# Editing an antibody against a DUF1653 domain-containing protein

Our target was a DUF1653 domain-containing protein, with this sequence: MREIKIGGKYKHYKGNLYEVIMVARDSDNPKRELVVYRGLYDSPEFGKNPVWVRSKEDFLAKVTEDGKTFFKFEEVMRKTE

We started from this antibody Fv, its heavy and light chains each numbered sequentially: VH: EVQLVESGGGLIQPGGSLRLSCAASGFTFSDYGMSWVRQAPGKGLEWVSVINSEDDSEYADSVKGRFTISRDNSKNTLYLQMSSLRAEDTAVYYCARILGTALLYWGQGTMVTVSS VL: DIQMTQSPFTLSASVGDRVTITCRASQSIEGYLNWYQQKPGKAPKLLIYAADNLDSGVPSRFSGSESGTDFTLTISSLQPEDFATYYCQQDYDNIYTFGQGTKVEIK

Co-folded model of the target and the binder:
């Protein structure tokens, strides 16, 4: 299983960029980890840099589209200014 | 079937401006990032610009400050506004759709010639 | 910036030959490398994604491999329709960088 990097930048397979803020535990089921991450974009519906959550397993999962399989989120290196 | 059709190329003088269009069909345009890639005659592929589904954009250093990528989701159309054109901008310009780390679907290109 | 150095620029080969094209990244790109085929007057076409996965419909004579920062496209038995220019491409740094291309010509 890939390691999630806090502060790491990730590209969703459709092209949007995200940054991981933290990994939290479900207090009712502490073995379940949740990735808290933010969009590196502004959303008309959800505002500036919207914050999302999903399970660690789903964040690290693969997707298949058009017969091709990709990681749902792939870590990327942002160009240093 | 995914289709991308570029238009708006032509002959232009140095210093001029031109807007390219890329008409998209066969997918939910608003969901995907899009890119422009160019190819000078007899040369290799050069990435130009990318825009994500939320209008965040990046540019190659060679075009920063002169080119602007944009999209109109109501028309399923990607744009490249080019200004301060130079001879080295002469190329076929392709639009492409992102899937994963790849540019999966490409248009057939539109030719831009910048010549005195 | 991540630079992609592709070699050779031009390659002459005969039908049936094994052809190898190499791309070197200036730093680790975690296997985020794609290969494209482009025929004269046509748009590029994806062949291989994520270093070694063939796109659907790509003949099995094409394969990709990775060793550190070196990426290789191999055509095991060159066919007449394989005359084209081949490009590698990465997007690990959130921009797209292509190699300079390798033109494969019939001898």
């Amino acid at each position: 299983m890939r390691e999630i990097k806090i502060g790491g930048k990730y590209k969703h397979y459709k092209g949007n960029l995200y940054e991981v803020i933290m990994v939290a535990r479900d207090s009712d089921n502490p073995k379940r980890e949740l990735v808290v991450y933010r969009g590196l974009y502004d959303s008309p519906e959800f505002g500036k840099n919207p914050v999302w959550v999903r399970s660690k397993e789903d964040f690290l999962a693969k997707v298949t589209e058009d017969g091709k399989t990709f990681f749902k989120f792939e870590e990327v290196m942002r160009k240093t200014e | 079937e995914v289709q991308l059709v570029e238009s708006g190329g032509g002959l232009i003088q140095p210093g001029g401006s031109l807007r390219l269009s890329c008409a998209a069909s066969g997918f939910t345009f608003s969901d995907y990032g899009m890119s422009w890639v160019r190819q000078a005659p007899g040369k290799g592929l050069e990435w130009v610009s990318v825009i994500n589904s939320e209008d965040d954009s990046e540019y190659a250093d060679s075009v920063k400050g002169r080119f602007t990528i944009s999209r109109d989701n109501s028309k399923n159309t990607l744009y490249l506004q080019m200004s301060s054109l130079r001879a080295e901008d002469t190329a076929v310009y392709y639009c492409a759709r992102i899937l994963g780390t790849a540019l999966l679907y490409w248009g057939q290109g539109t030719m831009v010639t910048v010549s005195s | 910036d991540i630079q992609m150095t592709q070699s050779p620029f031009t390659l002459s080969a005969s039908v049936g030959d094994r052809v190898t094209i190499t791309c070197r990244a200036s730093q680790s790109i975690e296997g985020y490398l794609n290969w494209y085929q482009q025929k004269p007057g046509k748009a590029p076409k994806l062949l291989i994604y994520a270093a070694d996965n063939l796109d659907s419909g790509v003949p099995s004579r094409f394969s990709g491999s990775e060793s550190g920062t070196d990426f290789t496209l191999t055509i095991s038995s060159l066919q007449p329709e394989d005359f084209a220019t081949y490009y590698c491409q990465q997007d690990y740094d959130n921009i797209y960088t292509f190699g300079q291309g390798t033109k494969v010509e019939i001898k």

Every structure and outcome you will meet here is a computed prediction, untested by experiment.

## 1. Heavy G33->T + light E30->N

We began with heavy G33->T + light E30->N. The glycine, in CDR-H1, hydrogen-bonded backbone to backbone with target K14, while the glutamate, in CDR-L1, had no lasting contact.

In predicted binding, this candidate outperformed the starting design and became the incumbent. Heavy T33 kept the backbone bond, added hydrogen bonds to the backbone of target K14 and G15, and rested against G15. Light N30 stayed unengaged. That points toward the threonine, though neither edit was tried alone.

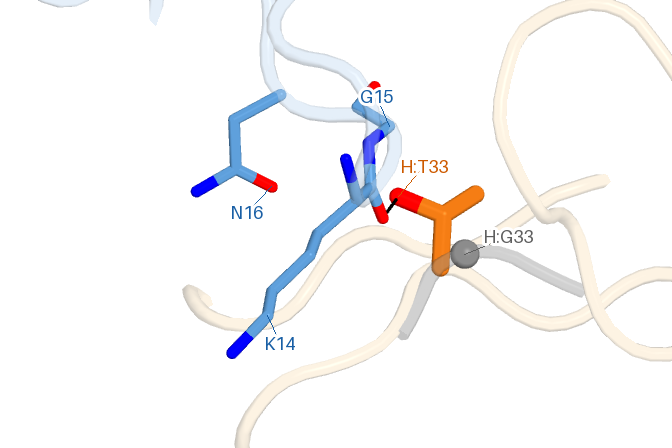
Heavy G33->T beside target K14, G15 and N16, with the old side chain gray, the new one orange and target residues blue. In every panel, a dashed line is a polar contact in that particular model; the text follows the consensus of the predictions, so the two can differ.

## 2. Heavy Y105->F

Next came heavy Y105->F, in CDR-H3, where the tyrosine hydrogen-bonded to target D66.

With this edit, the complex was predicted to be about as stable as before, so the incumbent stayed. The phenylalanine lay against target D66, and heavy R97 gained a salt bridge to that aspartate, perhaps making up for the missing hydroxyl.

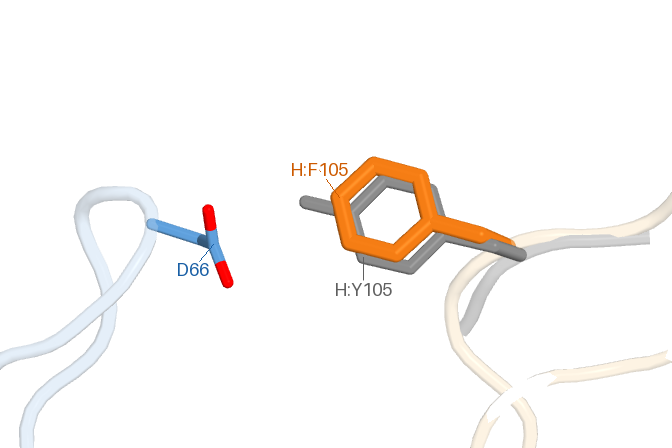
Heavy Y105->F beside target D66.

## 3. Heavy E54->G

Heavy E54->G removed a CDR-H2 side chain that leaned on target Y41 and S43 and hydrogen-bonded to S43.

Against the incumbent, predicted binding came out equivalent, and the edit was set aside. Glycine only grazed target Y41 and D42, and heavy T33 and N52 lost some contact too. Apparently the glutamate contributed little overall.

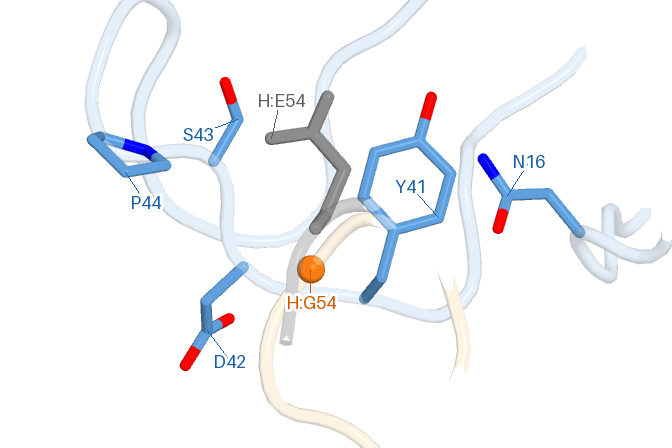
Heavy E54->G near target Y41, D42 and S43.

## 4. Heavy L99->K

Now consider heavy L99->K. This CDR-H3 leucine nestled against target Y13, E65 and F70.

With the lysine included, the binder was expected to fall far short of the incumbent. The candidate could not be placed reliably on the target, so we cannot read its contacts. Plausibly, a spot lined by aromatic rings needs a snug hydrophobic partner, even with a glutamate nearby.

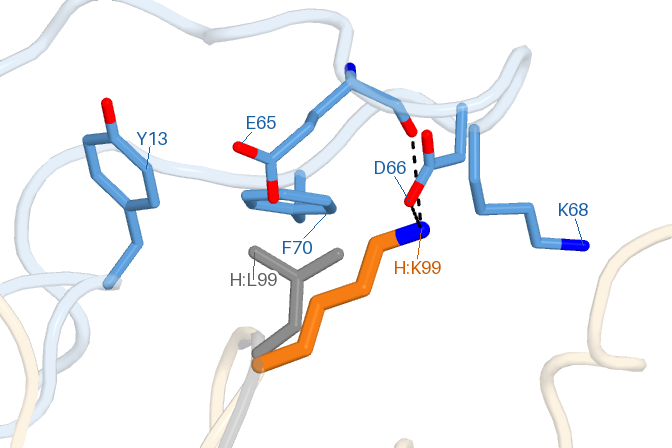
Heavy L99->K with target Y13, E65 and F70.

## 5. Heavy E54->N + light Y49->E

This candidate paired heavy E54->N + light Y49->E. The glutamate lay along target Y41 and S43, bonding to the serine, and the framework tyrosine sat against target K68 and F70.

Its predicted affinity was lower than the incumbent's. Heavy N54 kept the packing without the hydrogen bond, while light E49 put a negative charge near target E74. Since heavy position 54 had tolerated glycine, repulsion is the likelier explanation, although the pairing leaves that open.

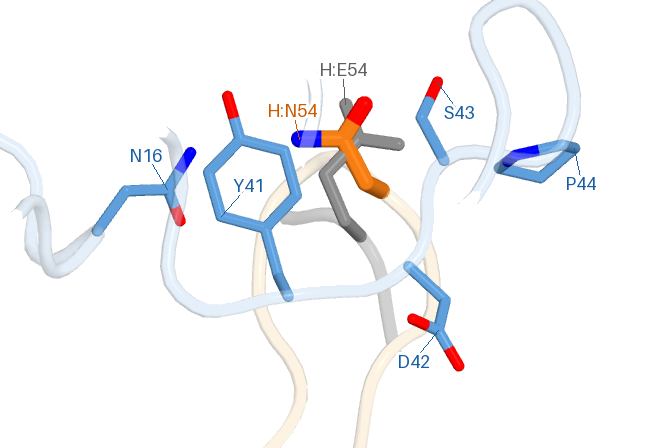
Heavy E54->N near target Y41, D42 and S43.

## 6. Heavy Y32->A + heavy L99->F

Then we had heavy Y32->A + heavy L99->F. The CDR-H1 tyrosine lay against target K14 and hydrogen-bonded to E65, and the leucine contacted target Y13, E65 and F70.

The candidate underperformed the incumbent in predicted binding, and its position on the target was uncertain. Alanine may have left a gap, or phenylalanine may have crowded its neighbours; we cannot separate the two.

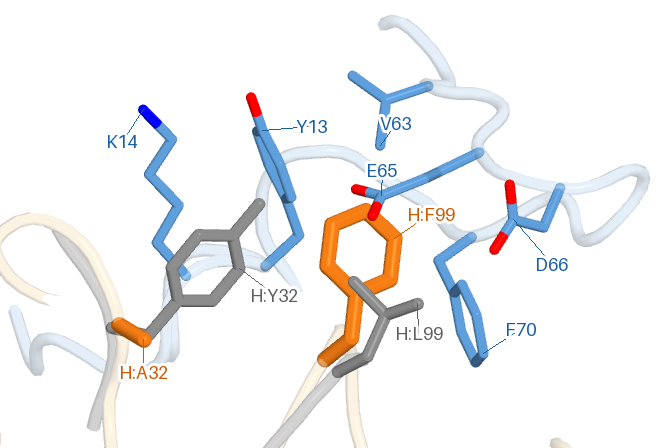
Heavy Y32->A + heavy L99->F among target Y13, K14, E65 and F70.

## 7. Light Y92->L

Light Y92->L took us to CDR-L3. The tyrosine rested on target V76 and M77 and shared a backbone hydrogen bond with M77.

With this edit, the complex was predicted to be far more stable, and we had a new incumbent. Leucine lay farther along the target's tail, against M77, R78 and K79. Heavy G100 gained a backbone hydrogen bond to target K11, and light Q27 bonded to target T80, though some other contacts lapsed. The smaller side chain may have let the whole interface settle differently.

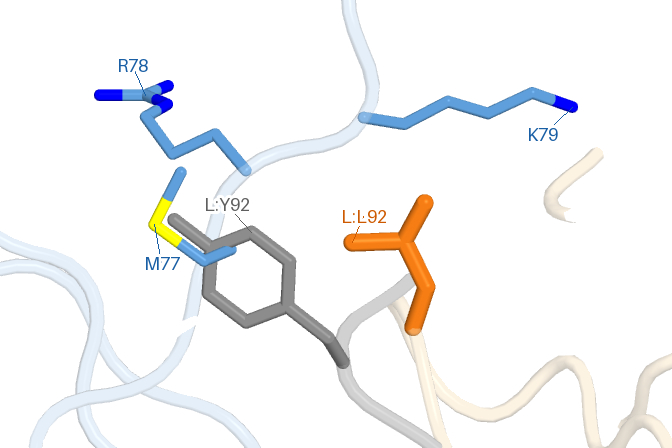
Light Y92->L beside target M77, R78 and K79, with the old binder overlaid on the new pose.

## 8. Light L92->W

At the same position, light L92->W replaced the leucine lying along target M77, R78 and K79.

Compared with the incumbent, predicted binding was weaker. Tryptophan contacted target E75, V76 and M77 and restored the backbone bond to M77, much like the original tyrosine. Meanwhile, the bonds from heavy G100 to target K11 and light Q27 to target T80 disappeared. A large ring here seemed to buy local contact at a cost elsewhere.

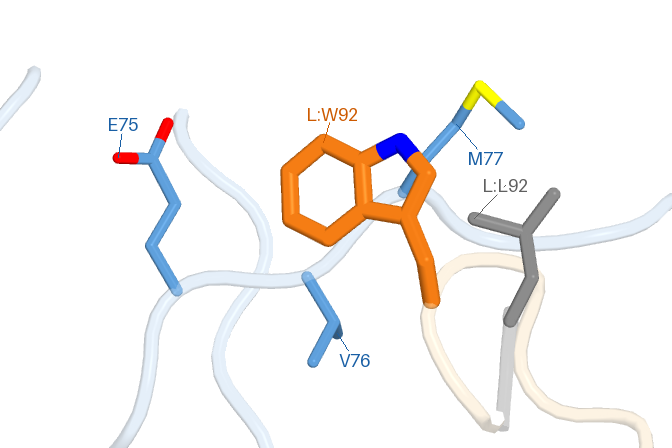
Light L92->W beside target E75, V76 and M77, with the old binder overlaid on the new pose.

## 9. Light Y49->P

Light Y49->P revisited the framework tyrosine, which in the incumbent now hydrogen-bonded to target E74.

With proline included, the binder was expected to outbind the incumbent, and this candidate took its place. Yet proline made no persistent contact, light D55 lost its salt bridge to target K68, and light Q27 lost its bond to target T80. The contacts do not explain this gain.

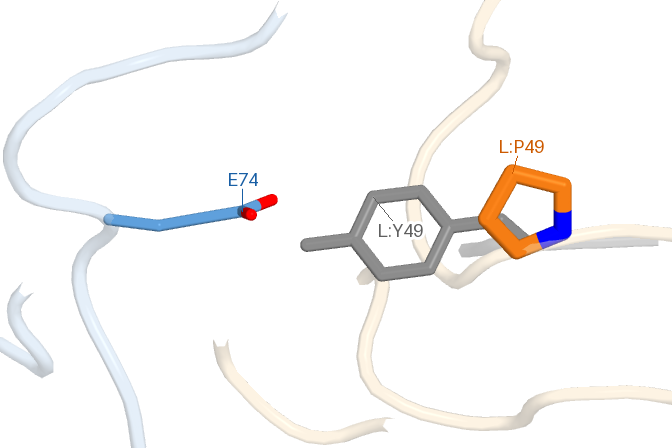
Light Y49->P near target E74.

## 10. Heavy R97->H

Back in CDR-H3, heavy R97->H replaced an arginine that formed a salt bridge with target E65.

The candidate's predicted affinity was far lower than the incumbent's. Histidine found no stable partner, and the hydrogen bonds from heavy N52 to target N16 and heavy G100 to target K11 vanished. Being shorter and mostly uncharged, it probably could not stand in for arginine.

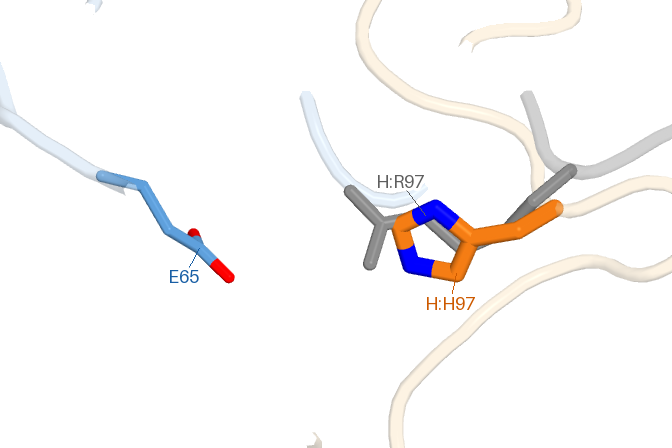
Heavy R97->H near target E65.

## 11. Heavy R97->L + light D91->G

Heavy R97->L + light D91->G concerned both CDR3 loops. The arginine paired with target E65, and the aspartate with target K11.

In predicted binding, the candidate trailed the incumbent by a wide margin. Heavy L97 made no regular contact, and light G91 offered target K11 only a backbone hydrogen bond. Some packing appeared around target E65 and D66, but apparently could not replace the lost charge pairs. The arginine's removal might alone account for this, so the aspartate's share is unknown.

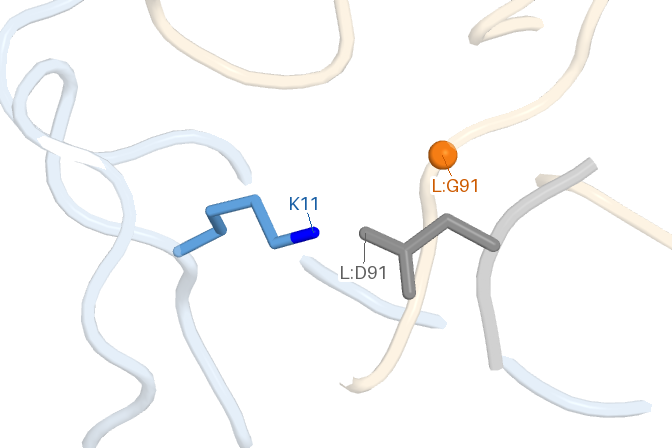
Light D91->G beside target K11.

## 12. Light Y32->N + light D93->S

Next was light Y32->N + light D93->S. The CDR-L1 tyrosine covered target E74, E75 and V76 and bonded to the E75 backbone. The CDR-L3 aspartate formed a salt bridge with target K9 and touched L17.

With these edits, the complex was predicted to be less stable. Light N32 kept the hydrogen bond but packed only against target V76, and light S93 merely brushed the target. Either the reduced coverage or the missing charge could have been responsible.

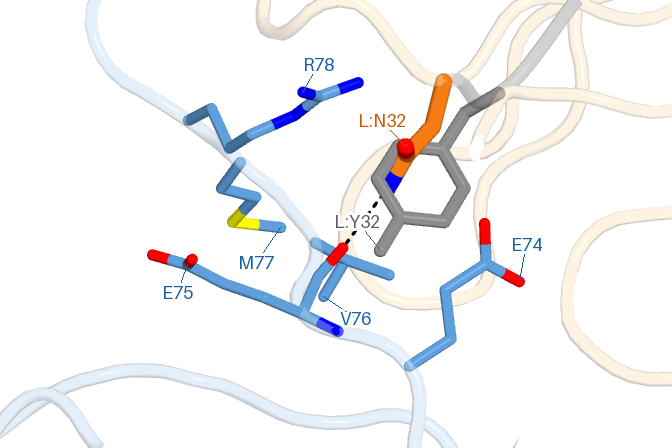
Light Y32->N alongside target E74, E75 and V76.

## 13. Heavy Y32->D

Heavy Y32->D put an acid in place of the tyrosine that lay against target K14 and hydrogen-bonded to E65.

Against the incumbent, predicted binding was far weaker. The aspartate did form a salt bridge with target K14, but it also sat near the like-charged E65, and heavy R97 now came close to target K14, another repulsive pairing. Notice that tyrosine had served both target residues without carrying a charge; losing that dual role probably mattered.

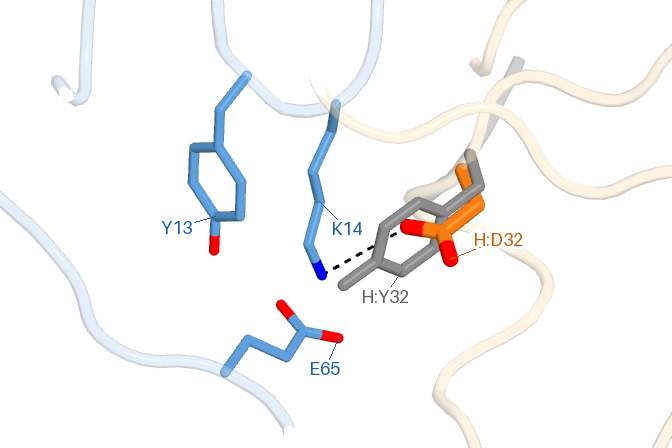
Heavy Y32->D with target Y13, K14 and E65.

## 14. Light S28->A + light N30->D

Light S28->A + light N30->D altered the fringe of CDR-L1. The serine skimmed target R78, K79 and T80, and the asparagine just reached R78.

With both included, the binder was expected to track the incumbent closely, and neither was kept. Light A28 grazed target K79 and light D30 settled against target M77, while light Y32 lost its packing on target V76. These peripheral exchanges seemed to matter little.

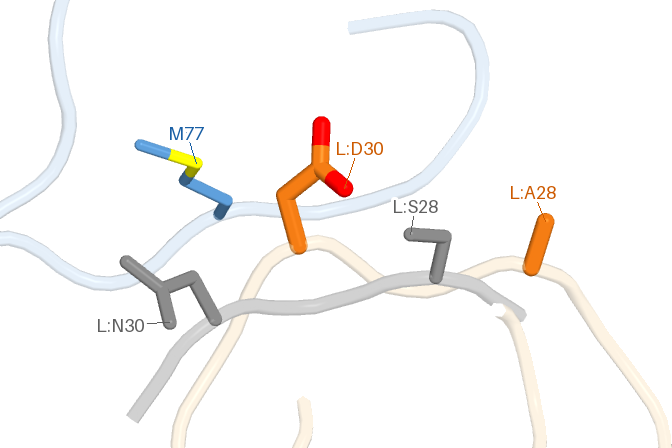
Light S28->A + light N30->D near target M77, with the old binder overlaid on the new pose.

## 15. Light L92->Y

Light L92->Y restored the starting residue. In the incumbent, the leucine by now had only glancing contact with target M77.

The candidate's predicted affinity was lower. Tyrosine packed more fully on target M77, so local contact does not explain the result. It did agree with the earlier comparisons, in which leucine was favored over aromatic rings here.

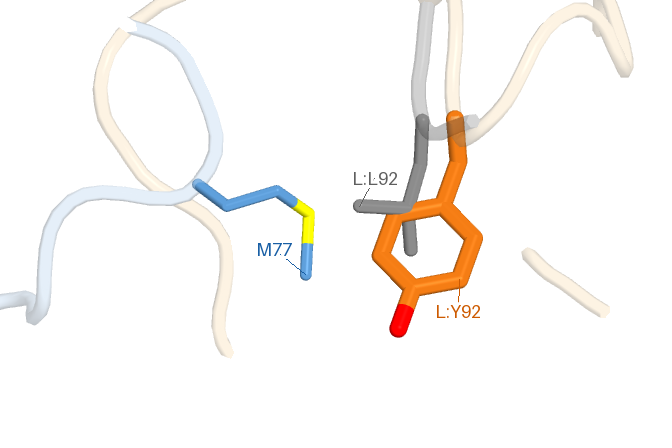
Light L92->Y beside target M77.

## 16. Heavy Y32->T + light S28->K

Then came heavy Y32->T + light S28->K. The tyrosine engaged target K14 and E65, whereas the serine only skirted target R78, K79 and T80.

This candidate greatly underperformed the incumbent in predicted binding. Heavy T32 scarcely reached target K14 and no longer bonded to E65, light K28 just brushed target M77, and heavy Y105 lost its bond to target D66. The other replacements of heavy Y32 suggest the missing ring was the main cause, though a lysine near the target's basic tail may have contributed.

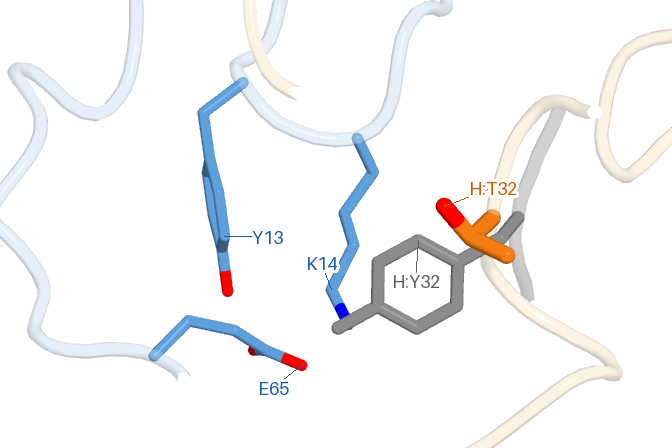
Heavy Y32->T with target Y13, K14 and E65.

## 17. Heavy L104->I + light D55->L

Now take heavy L104->I + light D55->L. The CDR-H3 leucine rested on target K68, and the CDR-L2 aspartate lightly touched target K68 and T69.

With these edits, the complex was predicted to be about as stable as before, and the incumbent stood. Heavy I104 lost contact while light L55 settled onto target K68, so one hydrophobic contact may simply have replaced another.

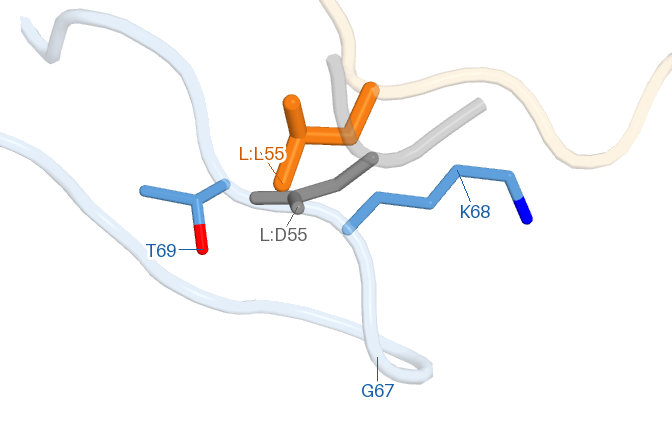
Light D55->L near target G67, K68 and T69.

## What this target wants from a binder

The best design was candidate 9, carrying heavy G33->T + light E30->N + light Y92->L + light Y49->P, and it was predicted to bind far better than the start.

Here is its sequence: VH: EVQLVESGGGLIQPGGSLRLSCAASGFTFSDYTMSWVRQAPGKGLEWVSVINSEDDSEYADSVKGRFTISRDNSKNTLYLQMSSLRAEDTAVYYCARILGTALLYWGQGTMVTVSS VL: DIQMTQSPFTLSASVGDRVTITCRASQSINGYLNWYQQKPGKAPKLLIPAADNLDSGVPSRFSGSESGTDFTLTISSLQPEDFATYYCQQDLDNIYTFGQGTKVEIK

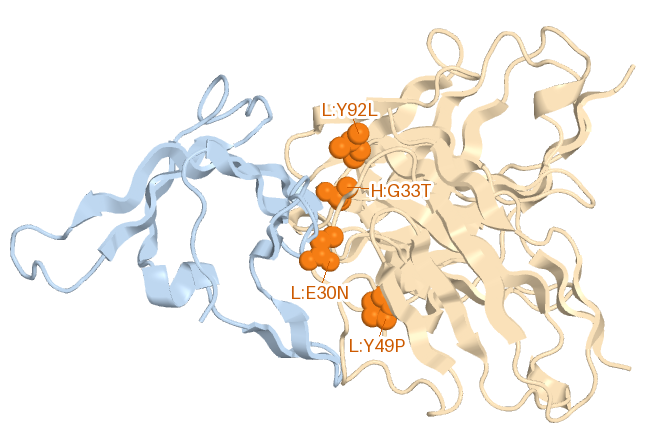
The whole final complex, with the target pale blue, the binder pale orange and side chains that differ from the start as orange spheres.

So what did the predictions favor? Above all, they favored preserving the heavy-chain residues around target Y13, K14, E65 and F70. That meant a long, positive arginine at heavy 97 for target E65, a tyrosine at heavy 32 spanning target K14 and E65, and a hydrophobic leucine at heavy 99 against the aromatic rings. Threonine at heavy 33 added backbone-directed hydrogen bonds, though its benefit was seen only together with light N30.

On the light chain, they favored leucine over a bulky ring at 92 and, for unclear reasons, proline over tyrosine at 49. They also supported keeping aspartates at light 91 and 93, opposite target K11 and K9, and tyrosine at light 32, although that evidence came from paired edits. Heavy 54, 104 and 105 and light 28, 30 and 55 each tolerated some change.

The things to avoid were short replacements for heavy Y32 or R97, a charge at heavy 99, and probably acids close to target E65 or E74. And more contact at an edited position did not reliably improve predicted binding, so judge each edit by the whole interface.